Engineer: The target is shikimate kinase from Alphaproteobacteria, and the binder is a 64-residue minibinder. What are the two starting sequences?

Analyst: Both chains are numbered from their first residue.
Target sequence: MTMVPKHIPKTIALVGLMGAGKSAVGRRLAARMGLPFIDADTAIEEAAGCTIEEIFARHGEPEFRDGERRVIQRLLESEPLHVLATGGGAFVNVQTRARLKQHAVTIWLRADLETLLERVAKRSNRPLLKQGDPRAVLEKLIADRYPIYAEADIVVDTAPGPVEETVDRVLAALTGFLDREETLTERTAAS
Starting binder: MVEFSKEQKAALKLMKKIIKANREIFKDKENKRLFREFFFYLYELAKTPEDKEIILEILLEISK

Folding the sequences together gives this model.
């Protein structure tokens, strides 16, 4: 069992594509660390009193992205430290990304194309798969978004297998990142 | 951004009908989240208001 860091100075934010396991990993990570878990999309829908789809339909995408930015900003600034799972588009938005980078340790859960395809197939039925071209869409998503997700503090690869293995890798990567940050802070303060 | 072909528009409209006929898939919260994110990306990708509206109709069907 991977050691939990002794001191958590910031909220831990998970970013990445749908199917990367942000909610599943995030809930388990939060439990291991003794922190609350918050799903940003749920918080947005609660604040709006309607679904995200209804926000888009009534107000449009720019209004949704502005509301998303405001809700995430509030979570980062006003809530106790937590593990935050973000929607796939949140980190792509420039202002939301700036706030996440400033107020959280950001962790990209990176899945390769074949892993994402397997997860889509597992959660679909044959008629839906036949009508879409999920491979082509995922290829374009990866090309468009992975350079942006690479701005996260930490990258952890996901793979098929028990979610607990991914959680262990996240904890190890987080511990290493926090140890390096603590070392730099101690050196700066001693100057 | 992409303008959808006539064939892609037809496939999306058929996909709405398939979703409507298979709503049990979306009772699972994780399935709903997966398909929501997929179609939100297609909405962002769509160039024309017509293409965006087709995607939005799918999203609203998923949310029911």
């Amino acid at each position: 069992m991977t050691m939990v860091p002794k001191h958590i100075p910031k909220t831990i934010a998970l970013v990445g594509l749908m199917g990367a396991g942000k909610s599943a990993v995030g809930r388990r990570l939060a439990a291991r660390m003794g922190l609350p878990f918050i799903d940003a999309d749920t918080a947005i829908e609660e604040a709006a009193g309607c679904t995200i789809e209804e926000i888009f339909a009534r107000h449009g995408e720019p209004e949704f992205r502005d509301g998303e930015r405001r809700v995430i900003q509030r979570l980062l600034e006003s809530e106790p430290l937590h593990v935050l799972a973000t929607g796939g588009g949140a980190f792509v938005n420039v202002q939301t990304r700036a706030r996440l980078k400033q107020h959280a340790v950001t962790i990209w859960l990176r899945a390769d194309l074949e892993t994402l395809l397997e997860r889509v197939a597992k959660r679909s039925n044959r008629p839906l798969l036949k009508q879409g071209d999920p491979r082509a869409v995922l290829e374009k998503l990866i090309a468009d978004r992975y350079p942006i997700y690479a701005e996260a503090d930490i990258v952890v690869d996901t793979a098929p297998g028990p979610v607990e293995e991914t959680v262990d890798r996240v904890l190890a990567a987080l511990t290493g990142f926090l140890d390096r940050e603590e070392t730099l802070t101690e050196r700066t303060a001693a100057s | 951004m992409v303008e959808f072909s006539k064939e892609q528009k037809a496939a999306l409209k058929l996909m709405k009908k398939i979703i409507k006929a298979n709503r049990e898939i979306f009772k699972d919260k994780e399935n709903k989240r997966l398909f929501r994110e997929f179609f939100f990306y297609l909405y962002e990708l769509a160039k024309t208001p017509e293409d965006k509206e087709i995607i939005l109709e799918i999203l609203l069907e998923i949310s029911k």
The structures are computed models, and whether each change helps or hurts binding is likewise a computed prediction that no experiment has confirmed.

Engineer: Take p.Asn31Ser first, on the binder's third helix. How does it fare?

Analyst: It is favored by the calculation and becomes the running best. Asn31 hydrogen-bonds to the target's Arg123 and rests against it; Ser31 keeps only the touch. The shorter side chain may simply fit better beside Arg123, though the lost hydrogen bond argues the other way.

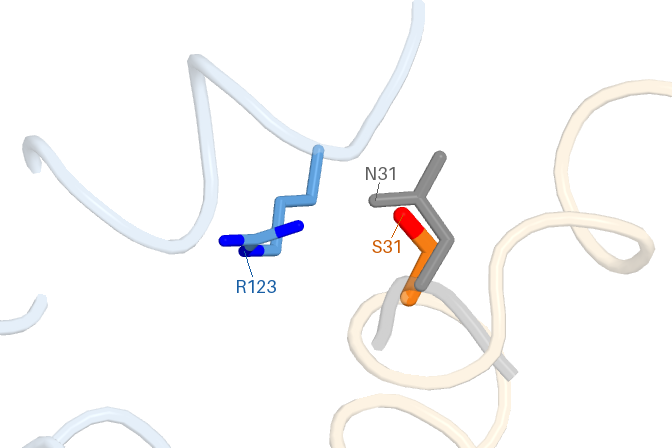
Binder p.Asn31Ser beside target Arg123, with the old side chain gray, the new one orange and the target blue. Only one of the repeated predictions is pictured each time, with dashes for its possible hydrogen bonds; some don't hold up in repeat predictions, and the text doesn't count them.

Engineer: Next, p.Lys29Arg/p.Glu30Gln/p.Ser31Ala, three neighbors at the start of that helix?

Analyst: Strongly disfavored by the calculation, so the running best stays. There, Glu30 and Ser31 both lie against target Arg123, while Lys29 only grazes Thr42. The model finds no dependable placement for this variant, so its new contacts can't be read. One possible factor is the loss of Glu30's negative charge near Arg123, but the three substitutions can't be separated.

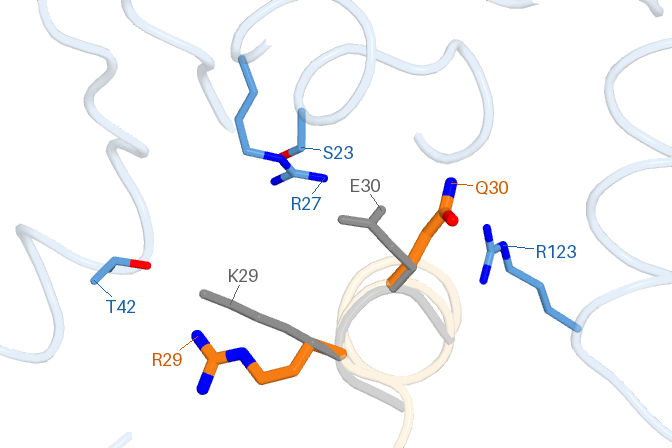
Binder p.Lys29Arg and p.Glu30Gln, laid onto the earlier design's pose, with target Ser23, Arg27, Thr42 and Arg123.

Engineer: What about p.Leu34Phe/p.Leu56Lys, one on helix 3 and one on helix 4?

Analyst: The calculation strongly favors this pair, and both substitutions carry forward. Leu34 touches the target's Met18, Val120 and Arg123; Phe34 touches Met18, Gly19 and Val120. Lys56 keeps Leu56's contact with Ala57 but gives up Phe56. A larger nonpolar side chain plausibly suits the Met18 and Val120 surface, but the gain belongs to the pair.

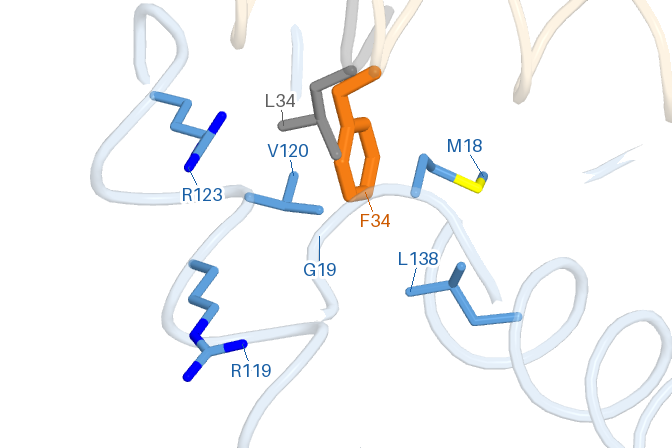
Binder p.Leu34Phe with target Met18, Gly19, Arg119, Val120, Arg123 and Leu138.

Engineer: Now p.Ile18Glu alone, on helix 1?

Analyst: Neither favored nor disfavored: it scores level with the running best, which is kept. Ile18 lies against the target's Pro127, Leu128 and Gln131, whereas Glu18 only grazes Pro127 and Leu128. Losing that nonpolar contact would be expected to cost something, and the contacts don't show what makes up for it.

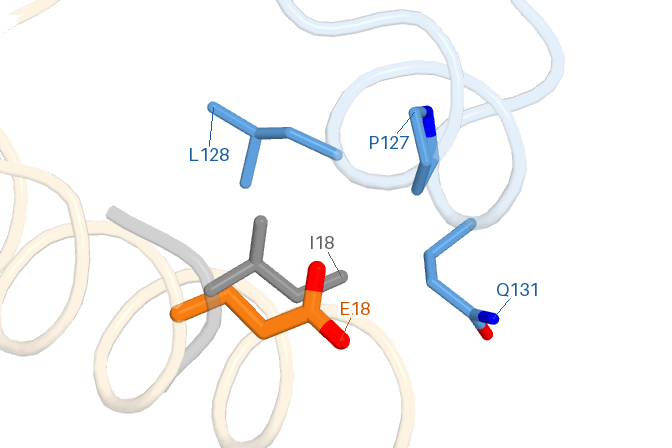
Binder p.Ile18Glu with target Pro127, Leu128 and Gln131.

Engineer: Back to helix 3, with a helix 4 partner: p.Phe34His/p.Ile62Val?

Analyst: This one is disfavored by the calculation and isn't kept. Phe34 covers the target's Met18, Gly19 and Val120. His34 touches Met18 and Arg123 and hydrogen-bonds to the backbone of Gly19. Position 62 grazes Glu53 either way. A more polar ring may suit this largely nonpolar patch less well, though Val62 could share the blame.

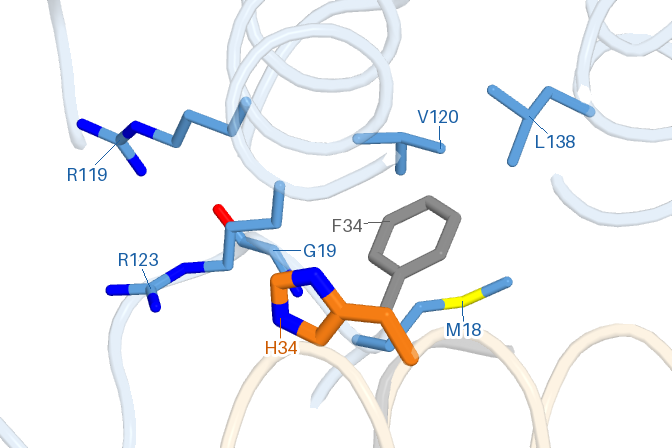
Binder p.Phe34His with target Met18, Gly19, Arg119, Val120, Arg123 and Leu138.

Engineer: And p.Lys32Arg/p.Glu44Tyr, both on helix 3?

Analyst: The calculation sees no real difference, so the running best stands. Lys32 only brushes the target's Glu53, while Arg32 forms a salt bridge with it and reaches Thr51. Tyr44, however, gives up Glu44's salt bridge with Arg145, along with its like-charge closeness to Glu61. The gains and losses may roughly cancel.

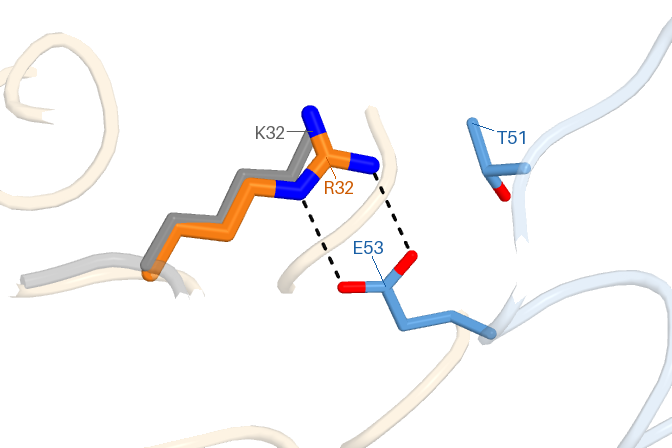
Binder p.Lys32Arg with target Thr51 and Glu53.

Engineer: How about p.Arg36Tyr/p.Phe40Ile, one helical turn apart?

Analyst: Strongly disfavored, and set aside. Arg36 forms salt bridges with the target's Asp41, Glu45 and Glu53; Tyr36 keeps just a hydrogen bond to Asp41 and contact with Ile52 and Glu53. Phe40 touches Ile52, Phe56 and Phe64, but Ile40 only Phe56. Lost positive charge and lost aromatic bulk are both plausible causes.

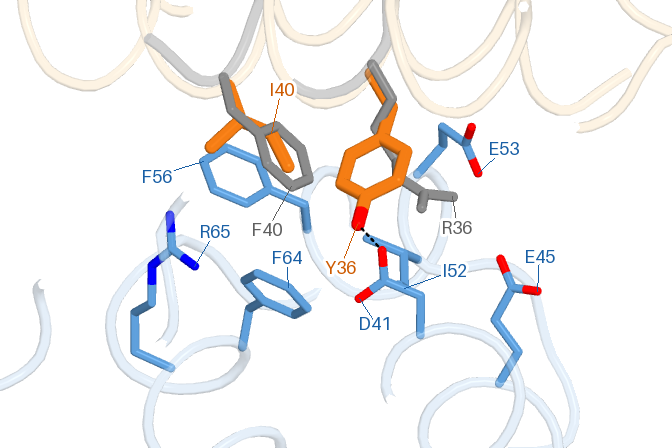
Binder p.Arg36Tyr and p.Phe40Ile with target Asp41, Glu45, Ile52, Glu53, Phe56, Phe64 and Arg65.

Engineer: Then p.Ser31Asn/p.Phe34Met/p.Tyr41Phe, all on helix 3?

Analyst: Favored by the calculation; all three substitutions enter the running best. Asn31 restores the hydrogen bond to target Arg123. Met34 touches Val120 and Arg123 instead of Met18, Gly19 and Val120. Phe41 keeps Tyr41's contacts with Val137, Lys140 and Leu141 but drops hydrogen bonds to Asp144 and the Lys140 backbone. Those bonds may matter less than the nonpolar contact, though no single substitution can claim the gain.

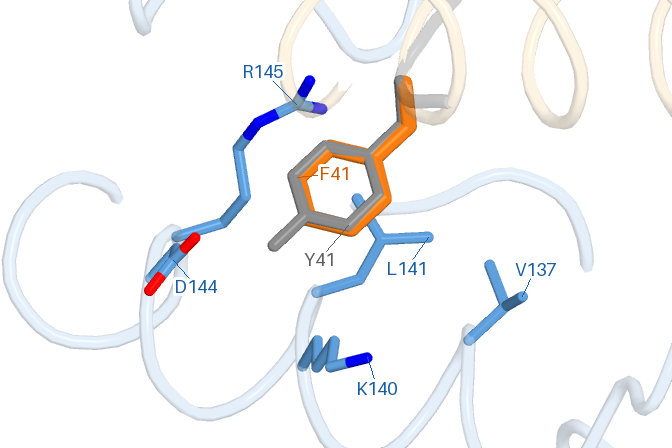
Binder p.Tyr41Phe with target Val137, Lys140, Leu141, Asp144 and Arg145.

Engineer: Would p.Phe35Met/p.Arg36Met be tolerated?

Analyst: No, the calculation strongly disfavors it. Phe35 moves from the target's Ser124 and Leu128 to Val120, Asn125 and Leu129 as Met35. Met36 still touches Ile52 and Glu53 but has no charge to pair with Asp41, Glu45 and Glu53. That missing charge is a likely contributor. The running best is unchanged.

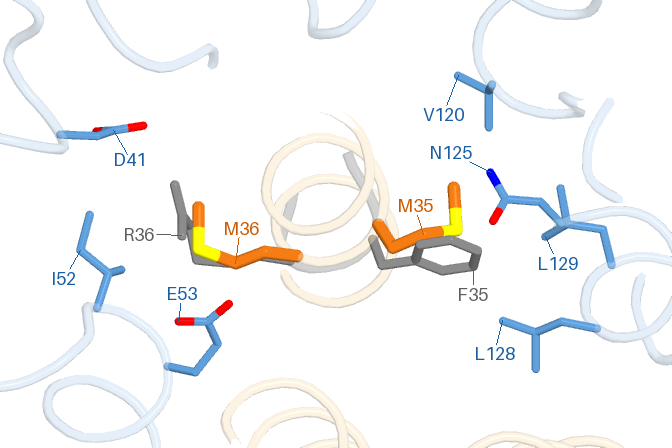
Binder p.Arg36Met and p.Phe35Met with target Asp41, Ile52, Glu53, Val120, Asn125, Leu128 and Leu129.

Engineer: Consider p.Asn31Asp/p.Lys32Arg/p.Phe41Tyr?

Analyst: Disfavored, and not carried forward, despite new polar contacts. Asp31 forms a salt bridge with the target's Arg123, Arg32 forms one with Glu53, and Tyr41 regains hydrogen bonds to Asp144 and the Lys140 backbone. The listed contacts don't explain the result; evidently, added charge pairs don't guarantee a better prediction.

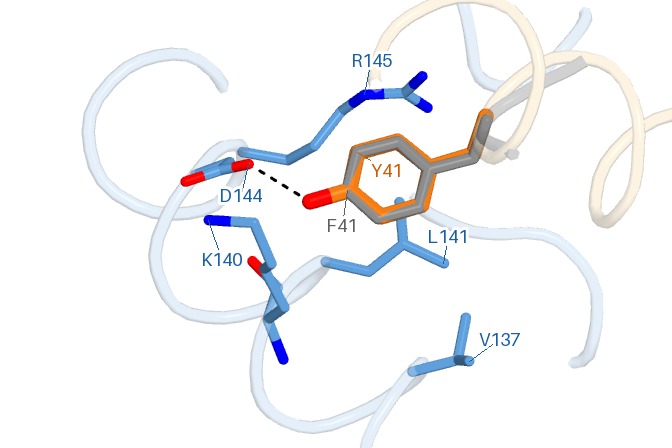
Binder p.Phe41Tyr with target Val137, Lys140, Leu141, Asp144 and Arg145.

Engineer: What does p.Met15Gln/p.Leu45Glu do, on helices 1 and 3?

Analyst: It is strongly disfavored by the calculation, leaving the running best in place. Met15 rests on the target's Leu128, Gln131 and Gly132, but Gln15 makes only faint contact there. Leu45 lies against Lys140, while Glu45 comes near Asp144, a like charge. Less nonpolar contact and this repulsion could both contribute.

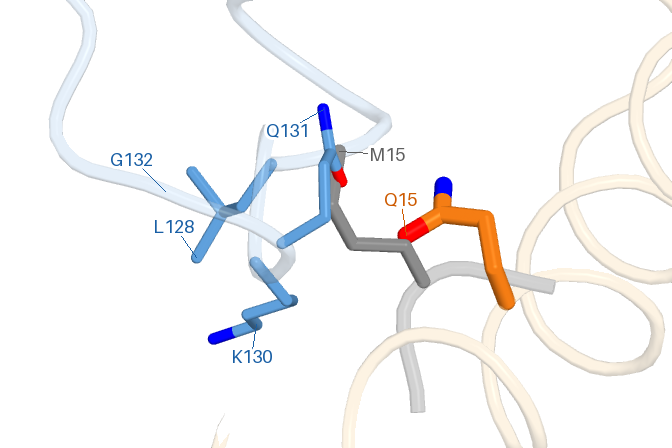
Binder p.Met15Gln with target Leu128, Lys130, Gln131 and Gly132.

Engineer: And p.Arg33Val/p.Arg36Lys, two arginines on helix 3?

Analyst: The calculation strongly disfavors this variant too, and it is dropped. Arg33 forms salt bridges with the target's Asp39 and Asp41; Val33 has no steady contact. Lys36 retains the salt bridge with Glu53 but not those with Asp41 and Glu45. Weaker charge pairing with an acidic surface is the natural inference.

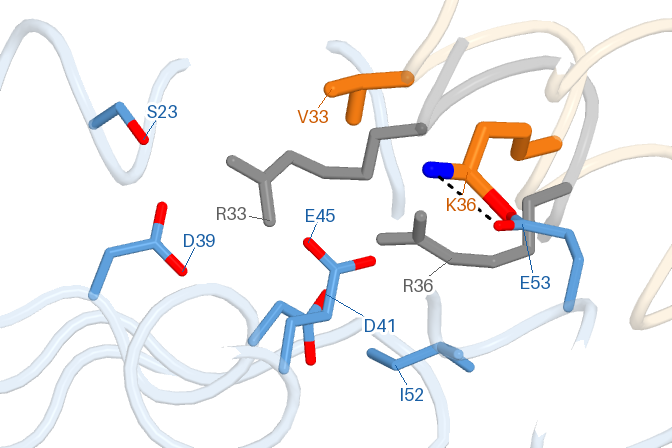
Binder p.Arg36Lys and p.Arg33Val with target Ser23, Asp39, Asp41, Glu45, Ile52 and Glu53.

Engineer: Next, p.Phe26Asn/p.Met34Lys/p.Phe38Tyr?

Analyst: Strongly disfavored; the running best holds. Phe26 grazes target Leu128, and Asn26 has no steady contact. Met34 touches Val120 and Arg123, whereas Lys34 hydrogen-bonds to the Arg119 backbone. Tyr38 actually gains contacts, with Met18, Leu129, Pro134 and the Gly132 backbone, while keeping Val137. A positive charge near Arg119 and Arg123 is one plausible problem.

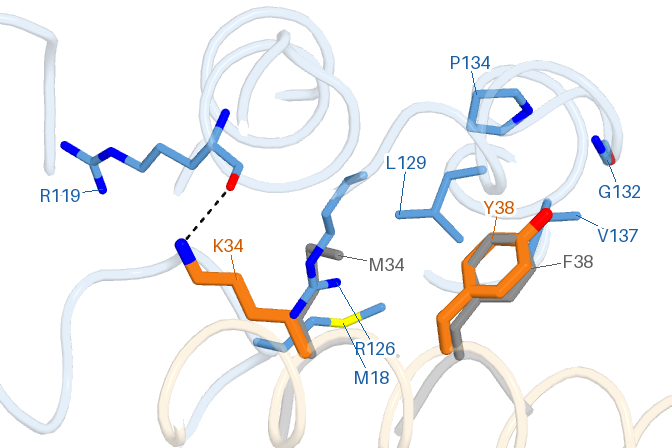
Binder p.Phe38Tyr and p.Met34Lys with target Met18, Arg119, Arg126, Leu129, Gly132, Pro134 and Val137.

Engineer: Does p.Ile18Lys/p.Asn31Phe/p.Leu42Met do any better than the running best?

Analyst: It doesn't: the variant is strongly disfavored. Lys18 keeps Ile18's contact with the target's Leu128 but not Pro127. Phe31 loses the hydrogen bond to Arg123, though it still touches Arg123 and adds Ser124. Met42 touches Val137 more firmly than Leu42. Losing Asn31's polar group may hurt, but the three effects are mixed.

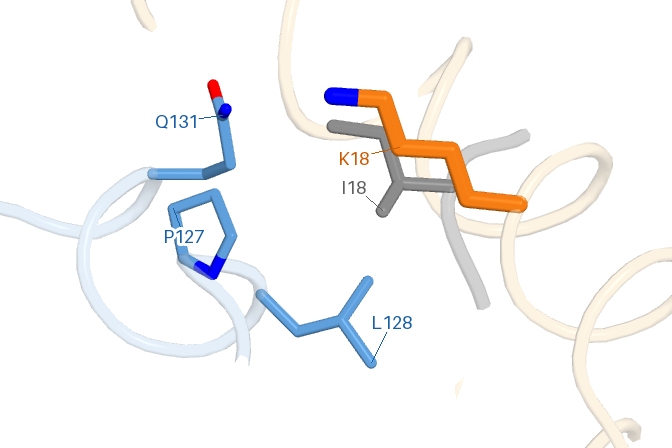
Binder p.Ile18Lys with target Pro127, Leu128 and Gln131.

Engineer: Now p.Ala11Asp/p.Glu37Asn, on helices 1 and 3?

Analyst: This is strongly disfavored by the calculation and not adopted. Glu37 hydrogen-bonds to the backbones of the target's Met18 and Gly88; Asn37 keeps only contact with Met18, perhaps because it is shorter. It also removes a like charge near Asp41, which evidently doesn't rescue the variant. Position 11 stays at the margin, near Gln131.

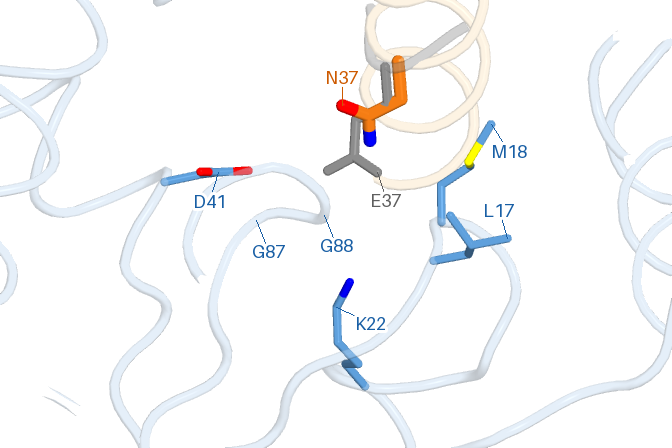
Binder p.Glu37Asn with target Leu17, Met18, Lys22, Asp41, Gly87 and Gly88.

Engineer: What of p.Ile62Leu alone, on helix 4?

Analyst: Disfavored, so Ile62 stays. Both side chains touch the target's Glu53. Elsewhere, Met15 and Ile19 lose contact with Leu128, and Leu60 with Glu54. The nonpolar character is unchanged, so the change in shape may shift the binder slightly, though the local contact doesn't show it.

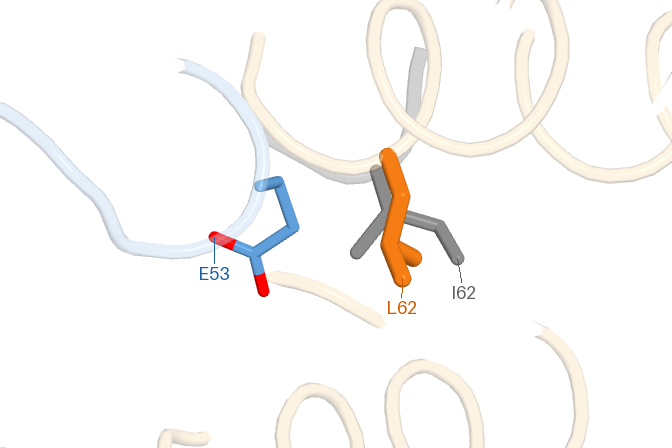
Binder p.Ile62Leu with target Glu53.

Engineer: And p.Arg33Gln/p.Leu60Glu?

Analyst: Also disfavored, and not kept. Gln33 hydrogen-bonds to the target's Asp39 and Asp41 but can't form Arg33's salt bridges. Glu60 keeps Leu60's contact with Ala57 and loses Glu54. Swapping a charged pairing for a neutral one is a plausible cost, shared with whatever Glu60 contributes.

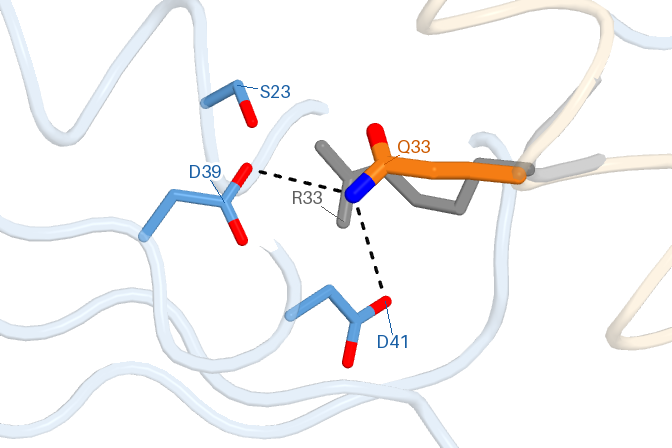
Binder p.Arg33Gln with target Ser23, Asp39 and Asp41.

Engineer: Finally, p.Asp28Asn/p.Glu44Asn, which makes two acids neutral?

Analyst: The calculation has no preference, so the running best remains. Asn28 replaces a salt bridge to target Arg123 with a hydrogen bond. Asn44 gives up the salt bridge with Arg145 but hydrogen-bonds to Glu61, where Glu44 sits near a like charge. These exchanges may balance.

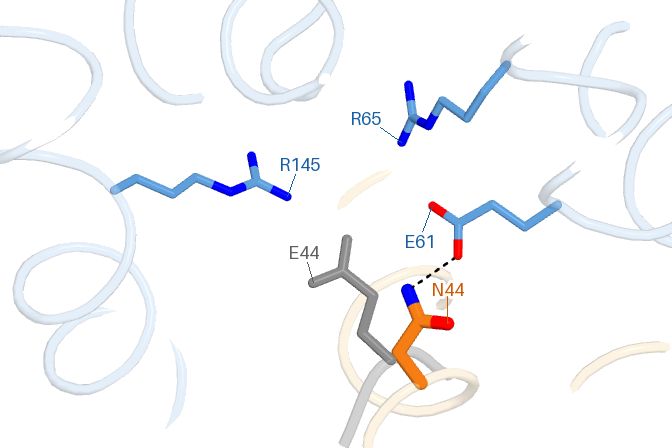
Binder p.Glu44Asn with target Glu61, Arg65 and Arg145.

Engineer: Which design ends up best?

Analyst: The one carrying p.Leu34Met/p.Tyr41Phe/p.Leu56Lys relative to the start, with Asn31 restored. The calculation strongly favors it over the starting design.
Final binder: MVEFSKEQKAALKLMKKIIKANREIFKDKENKRMFREFFFFLYELAKTPEDKEIIKEILLEISK

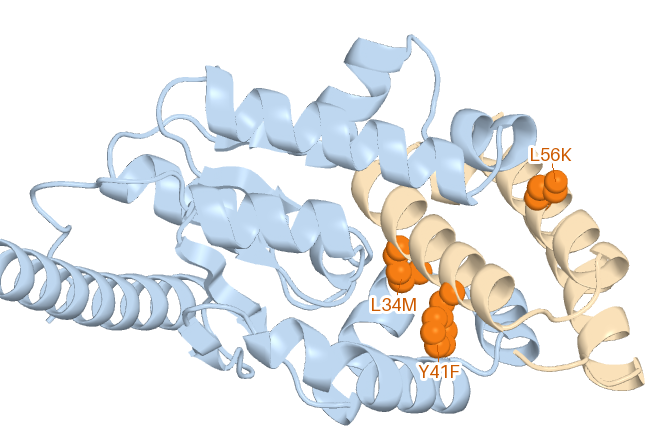
The whole final complex, target pale blue and binder pale orange, with side chains that differ from the start as orange spheres.

Engineer: What does this target want from a binder?

Analyst: The predictions favor arginine at binder positions 33 and 36, facing the target's acidic Asp39, Asp41, Glu45 and Glu53. Every replacement tried there is disfavored, though always alongside another substitution. They also favor a nonpolar side chain at 34, near Val120: Phe and Met appear in favored variants, His and Lys in disfavored ones. Keeping Met15, Phe35, Phe40 and Leu45 nonpolar, and Glu37 able to reach the Met18 and Gly88 backbones, is the safer reading, again from combined substitutions.

At 31, beside Arg123, Asn and Ser both do well, while Ala, Asp and Phe appear only in disfavored groups. Phe41 seems to serve without tyrosine's hydrogen bonds. Ile62 is preferred to Leu in a direct test. Positions 28 and 44 look more forgiving, and Ile18 tolerates Glu, though Lys18 appears in a strongly disfavored group. What to avoid is stripping positive charge from the acidic patch, putting polar groups on nonpolar contacts without good reason, or assuming that one more salt bridge must help.